# Reading a minibinder interface on gluconokinase

A histidine, able both to hydrogen-bond and to pack with its flat ring, sits on a loop of the target, an Actinomycetes gluconokinase. Around it, the site mixes nonpolar patches, charged side chains and exposed backbone. The binder is a 65-residue minibinder that reaches this surface with three helices and a tail loop.

Target sequence: MTAQASGTTSTPTVRHIVCMGVSGTGKSVVGEYLAAELGAVFADADSFHPQANKAKMAAGIPLTDEDRWPWLENLRQWIADQDKDGVTTVLACSALKRSYRDILAAGAEGVFFLHLVASKAITAERMNARAGHFMPASLLDSQLATLEDLDDDEFGEEVSNNGSLEQTQASALRSIAEHSPEATP

Starting binder: PALDRPDPETDEETEEYVDELMRRLLEEGTITEEEFGSEMLRLYVKFPELFRETYGIDSPGDIFP

Predicted complex (target, then binder):
């Protein structure tokens, strides 16, 4: 029976994955792929914003960190609820600051941060090709200025998205496998 | 709103709205980057799939500080 060997019946070091990074790095596409490959549940962090945040953004007003704390707690709780049920999760979330990642990591044991990284030039090129125009550099610059790279004591790894989607997907799976006891040949 | 026109209600109208915002910012200099960001954030909330698929923009809460 191939069915649902749940995470509850195994001892993986990676139990939950956060696909993080700046906009345009393929967090959702790679995250959905990983969820399918691992039998995990996928979610996009944007859907967890409280109504107050949605209203603020709909008015064109940027969020502050004070606005983000309830949103991050919603995400932490979702990870905790899924973990309690033995369900592996994959979450697409920019998670640009260490303080945000600490909240998410507190949701369960084995929350792994997969940081999708592409060069600024490639990221901008991909955004421009989609739009048919040059997008202002400020969209990407603001996020890059906010980004705090993964620290050495964090459970995570950078994975390049400079190449094809297929190459990125393969690298992402390899990274997860290498952080699991079963990945050792 | 930074533009003197009705809010868009379809994907096509939104694309035209965004094109105008880009022209105002990049070619004319008649709106600021802050005004552009505010408009893009407002439009993203209403048309999130369009922004993700057409512009490659996700995570709006972190783009526009």
């Amino acid at each position: 029976m191939t069915a649902q060997a749940s995470g509850t019946t195994s001892t993986p070091t990676v139990r939950h994955i956060v696909c993080m990074g700046v906009s345009g790095t393929g967090k959702s596409v790679v995250g959905e792929y990983l969820a399918a490959e691992l039998g995990a549940v996928f979610a996009d962090a944007d859907s967890f914003h409280p109504q107050a945040n949605k209203a603020k953004m709909a008015a064109g007003i940027p969020l502050t960190d004070e606005d983000r704390w309830p949103w991050l707690e919603n995400l932490r709780q979702w990870i905790a609820d899924q973990d309690k049920d033995g369900v592996t999760t994959v979450l697409a979330c920019s998670a640009l600051k260490r303080s945000y990642r600490d909240i998410l990591a507190a949701g369960a044991e084995g929350v792994f941060f997969l940081h999708l990284v592409a060069s600024k030039a490639i990221t901008a090129e991909r955004m421009n090709a989609r739009a048919g125009h040059f997008m202002p550099a400020s969209l990407l610059d603001s996020q890059l200025a906010t980004l705090e790279d993964l620290d050495d004591d964090e459970f995570g790894e950078e994975v390049s998205n400079n190449g094809s989607l297929e190459q990125t997907q393969a690298s992402a799976l390899r990274s997860i496998a290498e952080h699991s006891p079963e990945a050792t040949p | 709103p930074a533009l003197d026109r009705p809010d868009p209600e379809t994907d096509e109208e939104t694309e035209e709205y965004v094109d105008e915002l880009m022209r105002r910012l990049l070619e004319e200099g008649t709106i600021t980057e802050e005004e552009f960001g505010s408009e893009m954030l407002r439009l993203y909330v209403k048309f999130p799939e369009l922004f993700r698929e057409t512009y490659g923009i996700d995570s709006p809460g972190d783009i526009f500080p």

All structures and binding effects here come from computation, and none was measured in a lab. Each variant is compared with the working design, meaning the best one so far.

## Helix 2, the tail and the histidine loop

L41S is predicted to bind much more weakly. On binder helix 2, Leu41 rests against the target's Met57, Gly60 and Ile61. Serine trades that packing for a hydrogen bond to the backbone of target Met57, which probably cannot repay the lost nonpolar contact.

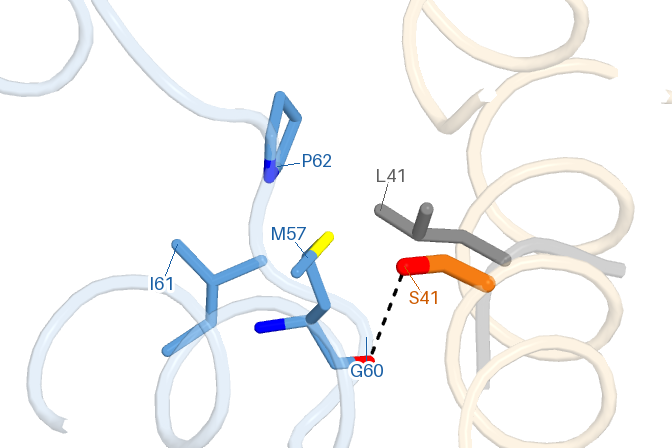
L41S, with the old side chain in gray, the new one in orange, and target Met57, Gly60, Ile61 and Pro62 in blue. Only one of the repeated predictions is pictured each time, with dashes for its possible hydrogen bonds; the discussion ignores those that don't recur across predictions.

The calculation disfavors P60K, in the binder's tail. Proline only grazes target Asp46 and Met57, while lysine lies against both and hydrogen-bonds to Asp46 through its backbone. However, binder Leu41 loses touch with target Ile61, so accommodating the long side chain may disturb neighboring packing.

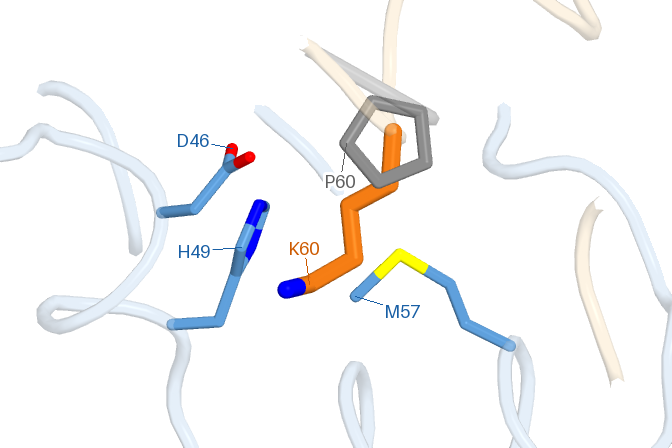
P60K beside target Asp46, His49 and Met57.

On helix 1, D19L is predicted to diminish binding. Binder Asp19 touches and hydrogen-bonds to the target's loop histidine, His133, whereas leucine finds no lasting partner. Binder Met22 and Leu25 also lose their hold on that loop, although other contacts with it appear. The aspartate likely helps align the helix.

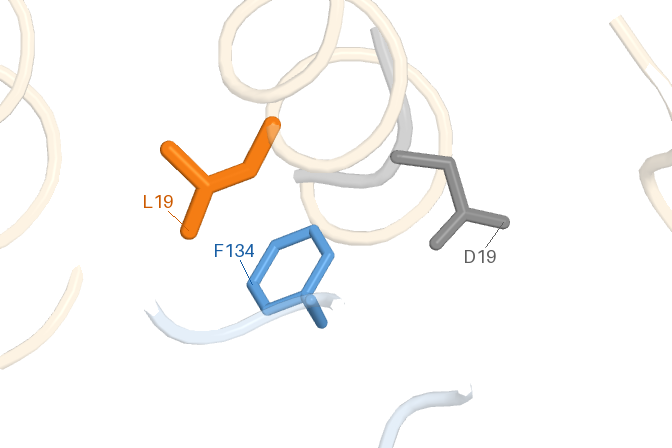
D19L near target Phe134, with the old binder laid onto the new pose.

Together, R52N, E53R, I57G and I63F are strongly disfavored by the calculation. Beforehand, the backbones of binder Arg52 and Glu53 hydrogen-bond to target Arg130, binder Ile57 makes only glancing contact, and binder Ile63 sits against target Leu139 and Gln143. The variant cannot be placed reliably on the target, and no single swap can be blamed.

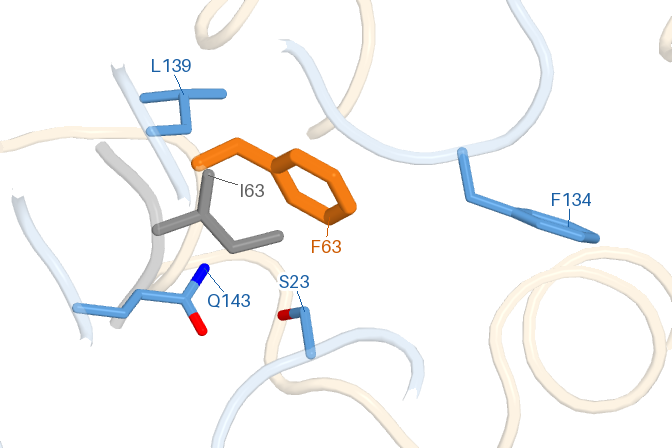
I63F among target Ser23, Phe134, Leu139 and Gln143.

V45N is predicted to be highly deleterious. Binder Val45, one turn along from Leu41, covers target Met57 and Ala58. With asparagine there is no trustworthy complex to inspect, but a polar amide plausibly suits this greasy patch poorly.

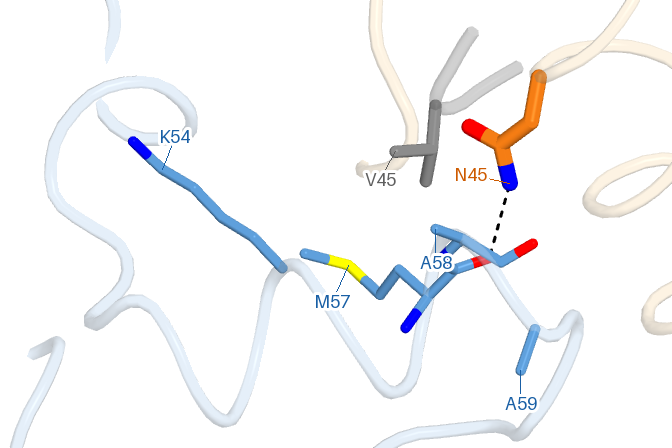
V45N facing target Lys54, Met57, Ala58 and Ala59.

## Around the target's Arg130, Asp46 and Ser138

E53Q, on helix 3, is predicted to be neutral and is not kept. The backbone hydrogen bond from binder Glu53 to target Arg130 gives way to a faint contact, which suggests that the bond contributes little.

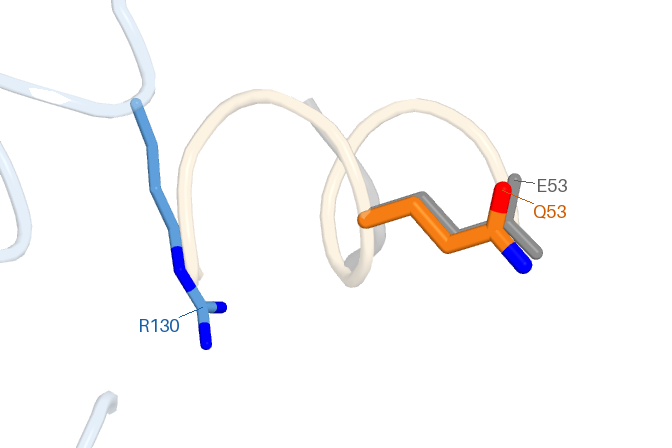
E53Q next to target Arg130.

S59D leaves predicted binding about the same, so serine stays. Binder Ser59 uses its backbone to hydrogen-bond to target Asp46. Aspartate instead bonds to the side chain and backbone of target Ser94, but brings its negative charge close to that of Asp46. Gain and repulsion may cancel.

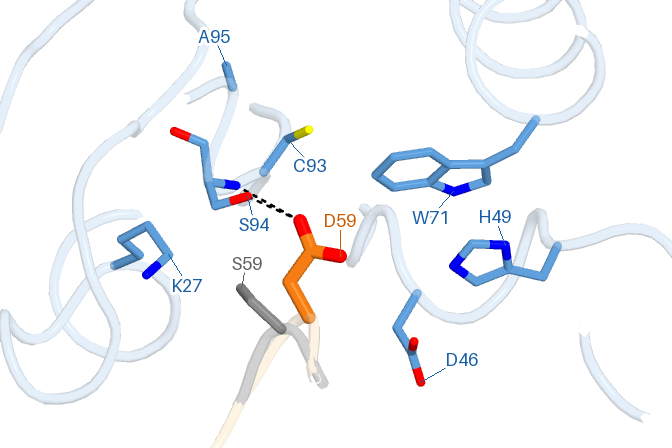
S59D with target residues including Lys27, Asp46, Trp71 and Ser94.

E33D is predicted to boost binding and enters the working design. Either acid at this helix 2 position merely brushes target Ser138, so local contacts do not explain the result. Farther away, the backbones of binder Phe64 and Pro65 gain hydrogen bonds to target Arg68, while some packing by helices 1 and 2 is lost. The binder may be seated a little differently.

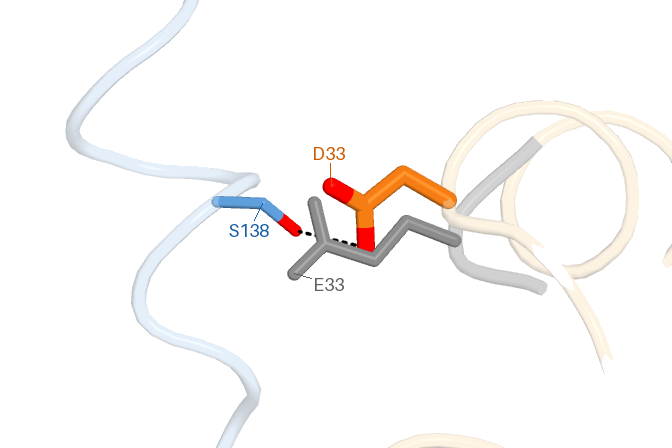
E33D beside target Ser138.

## The Met57 and Gly60 patch of the target

With S38A, the binder is predicted to bind far worse. Alanine still touches target Gly60, but lacks the hydroxyl through which binder Ser38 hydrogen-bonds to that residue's backbone. Contacts shift elsewhere too, and binder Phe64 loses its bond to target Arg68. Since the swap removes only an oxygen, the serine's hydrogen bond looks like an anchor for helix 2.

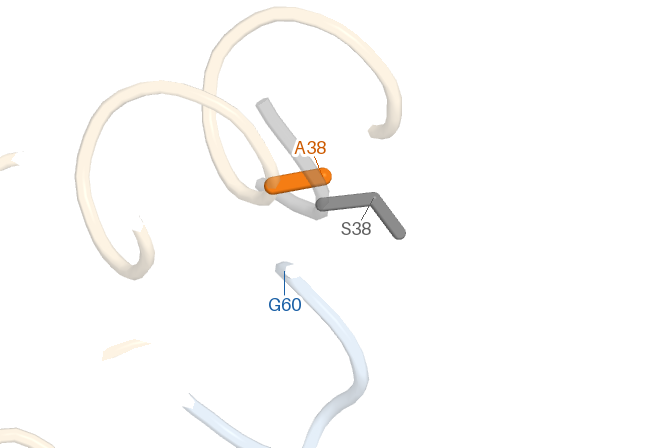
S38A against target Gly60.

P60A is favored by the calculation and is carried forward. In the working design, binder Pro60 lies against target Asp46 and Met57. Alanine, which has the backbone NH that proline lacks, makes a backbone hydrogen bond to Asp46 instead, and binder Arg52 gains a salt bridge with target Glu32. Lysine at position 60 also bonds to Asp46 yet is disfavored, so the bond seems to pay only with a small side chain.

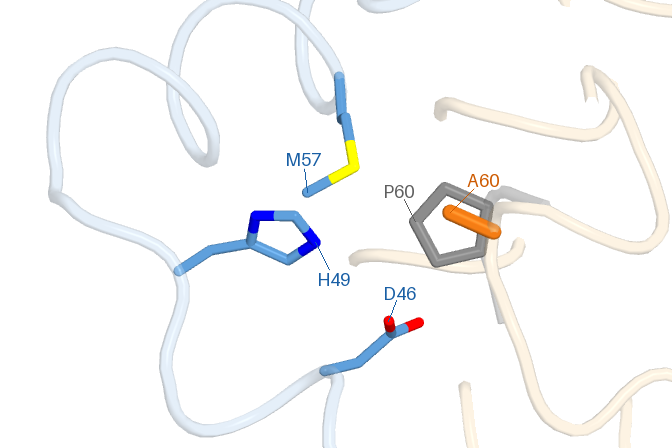
P60A near target Asp46, His49 and Met57.

The variant combining L26K, F36W, L41F and D62S is predicted to bind much more weakly. Binder Leu26 is peripheral, but Phe36 meets target Pro136 and Leu41 meets target Met57 and Gly60. Binder Asp62 forms a salt bridge with target Lys27 and a hydrogen bond to target Ser94. No convincing arrangement emerges after the swaps. Crowding by larger rings and loss of the acid are both possible causes.

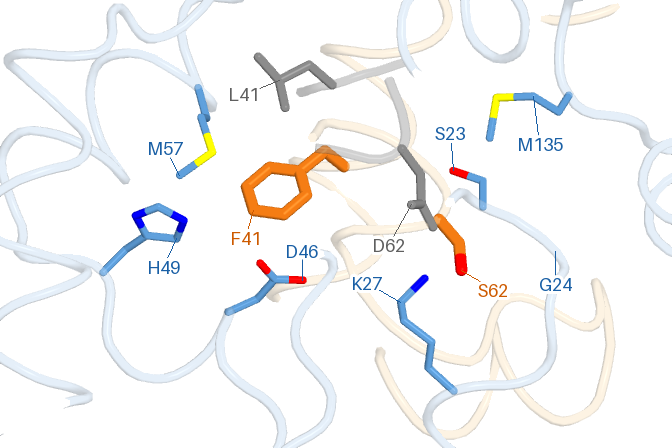
D62S and L41F with target residues including Ser23, Lys27, Asp46 and Met57.

D33E, E39D, A60P and G61F, made together, are predicted to diminish binding sharply. Binder Glu39 and Gly61 have little contact to lose, while Ala60 holds the backbone bond to target Asp46. The new complex is too uncertain to read. The set reverses both accepted swaps and puts a bulky ring in place of a flexible glycine, and these effects cannot be separated.

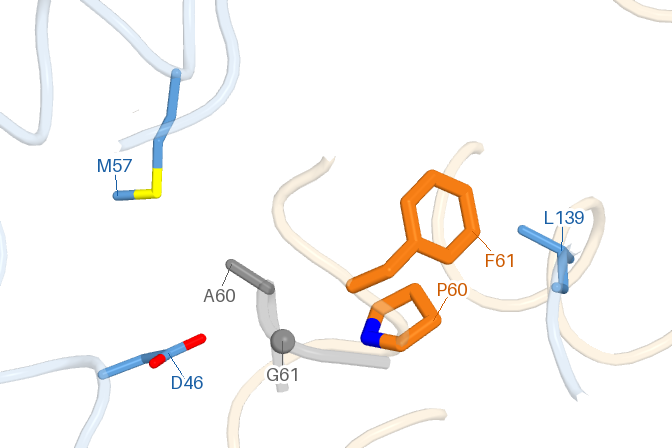
G61F and A60P near target Asp46, Met57 and Leu139, with the variant laid onto the earlier design's pose.

## The target's Ser138 helix and the edges of the site

A variant with G37R, M40F, E53R and G61D is predicted to bind more tightly and becomes the working design. Where binder Gly37 has no stable contact, arginine hydrogen-bonds to target Ser138 and Ser142 and lies along Leu139. Binder Phe40 covers target Met135 and Leu139, whereas methionine only skims Met135. Binder Asp61 adds a salt bridge with target Arg68, and position 53 stays marginal. Several of these changes could help, so the credit belongs to the group.

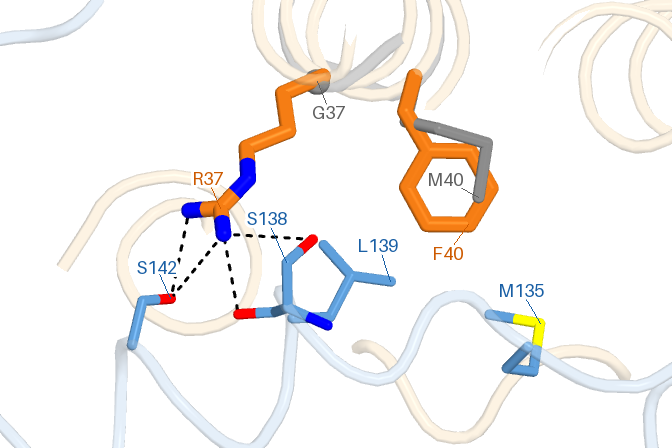
G37R and M40F facing target Met135, Ser138, Leu139 and Ser142.

R37D is predicted to be deleterious, so arginine stays. The short aspartate hardly reaches target Ser138 and Leu139, and the hydrogen bonds from this position vanish. Binder Asp33 also loses a bond to target Ser138, and binder Asp58 its salt bridge with target Lys27. Arginine's reach and charge probably matter, though this comparison does not show its advantage over glycine.

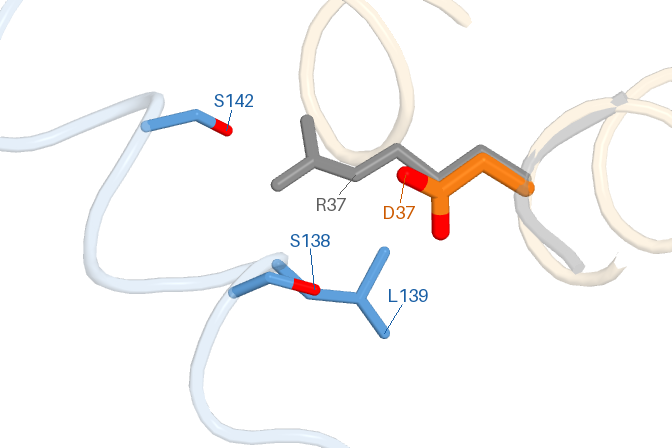
R37D beside target Ser138, Leu139 and Ser142.

The calculation is indifferent to R53V, which is not adopted. Both side chains make only fleeting contact with target Arg130. As with glutamine earlier, binder position 53 appears tolerant.

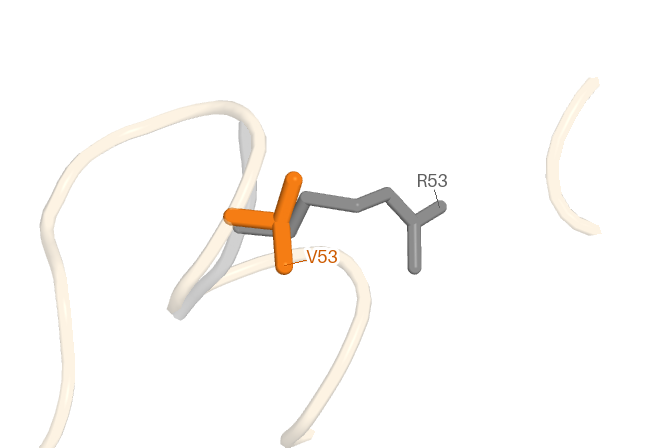
R53V, with no target residue close enough to be drawn.

F64Y is predicted to bind about equally well, and phenylalanine is retained. Both residues lean on target Pro62 and hydrogen-bond to target Arg68 through their backbone, so the added hydroxyl seems to offer nothing. Contacts lost elsewhere, including a backbone bond between binder Gly56 and target Gly24, carry no evident cost.

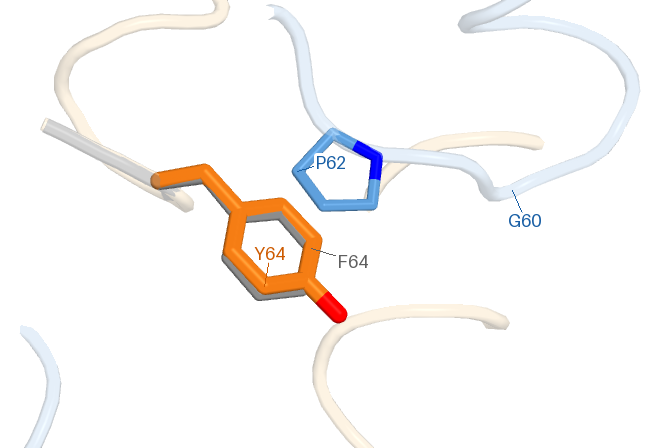
F64Y near target Gly60 and Pro62.

## The whole interface

The best design carries E33D, G37R, M40F, E53R, P60A and G61D. It is predicted to bind far better than the starting binder, and its interface is modelled with confidence.

Final binder: PALDRPDPETDEETEEYVDELMRRLLEEGTITDEEFRSEFLRLYVKFPELFRRTYGIDSADDIFP

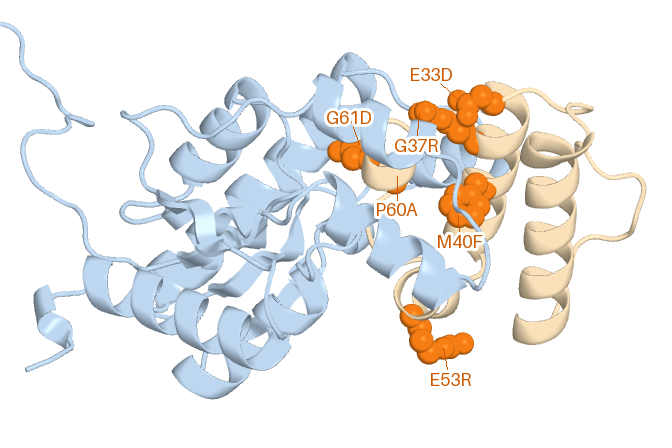
The final complex, with the target in pale blue, the binder in pale orange, and side chains that differ from the start as orange spheres.

The predictions favor a helix 2 that offers nonpolar Leu41 and Val45 to the target's Met57 patch, with the Ser38 hydroxyl bonded to the backbone of target Gly60. On the same helix, they prefer aspartate to glutamate at 33 and arginine to aspartate at 37. Binder Phe40 fits against target Met135 and Leu139, although it is never tested alone. On helix 1, Asp19 is the preferred partner for target His133.

In the binder's tail, the predictions favor a small residue with a free backbone NH at 60. The modelled tail also pairs Asp58 and Asp62 with target Lys27, and Asp61 with target Arg68, though their separate contributions are unknown. Binder positions 53, 59 and 64 tolerate the single swaps tried. The changes to avoid, according to the calculation, are polar side chains at 41 or 45, lysine at 60, an acid at 37, and removal of the hydrogen-bonding groups at 19 or 38.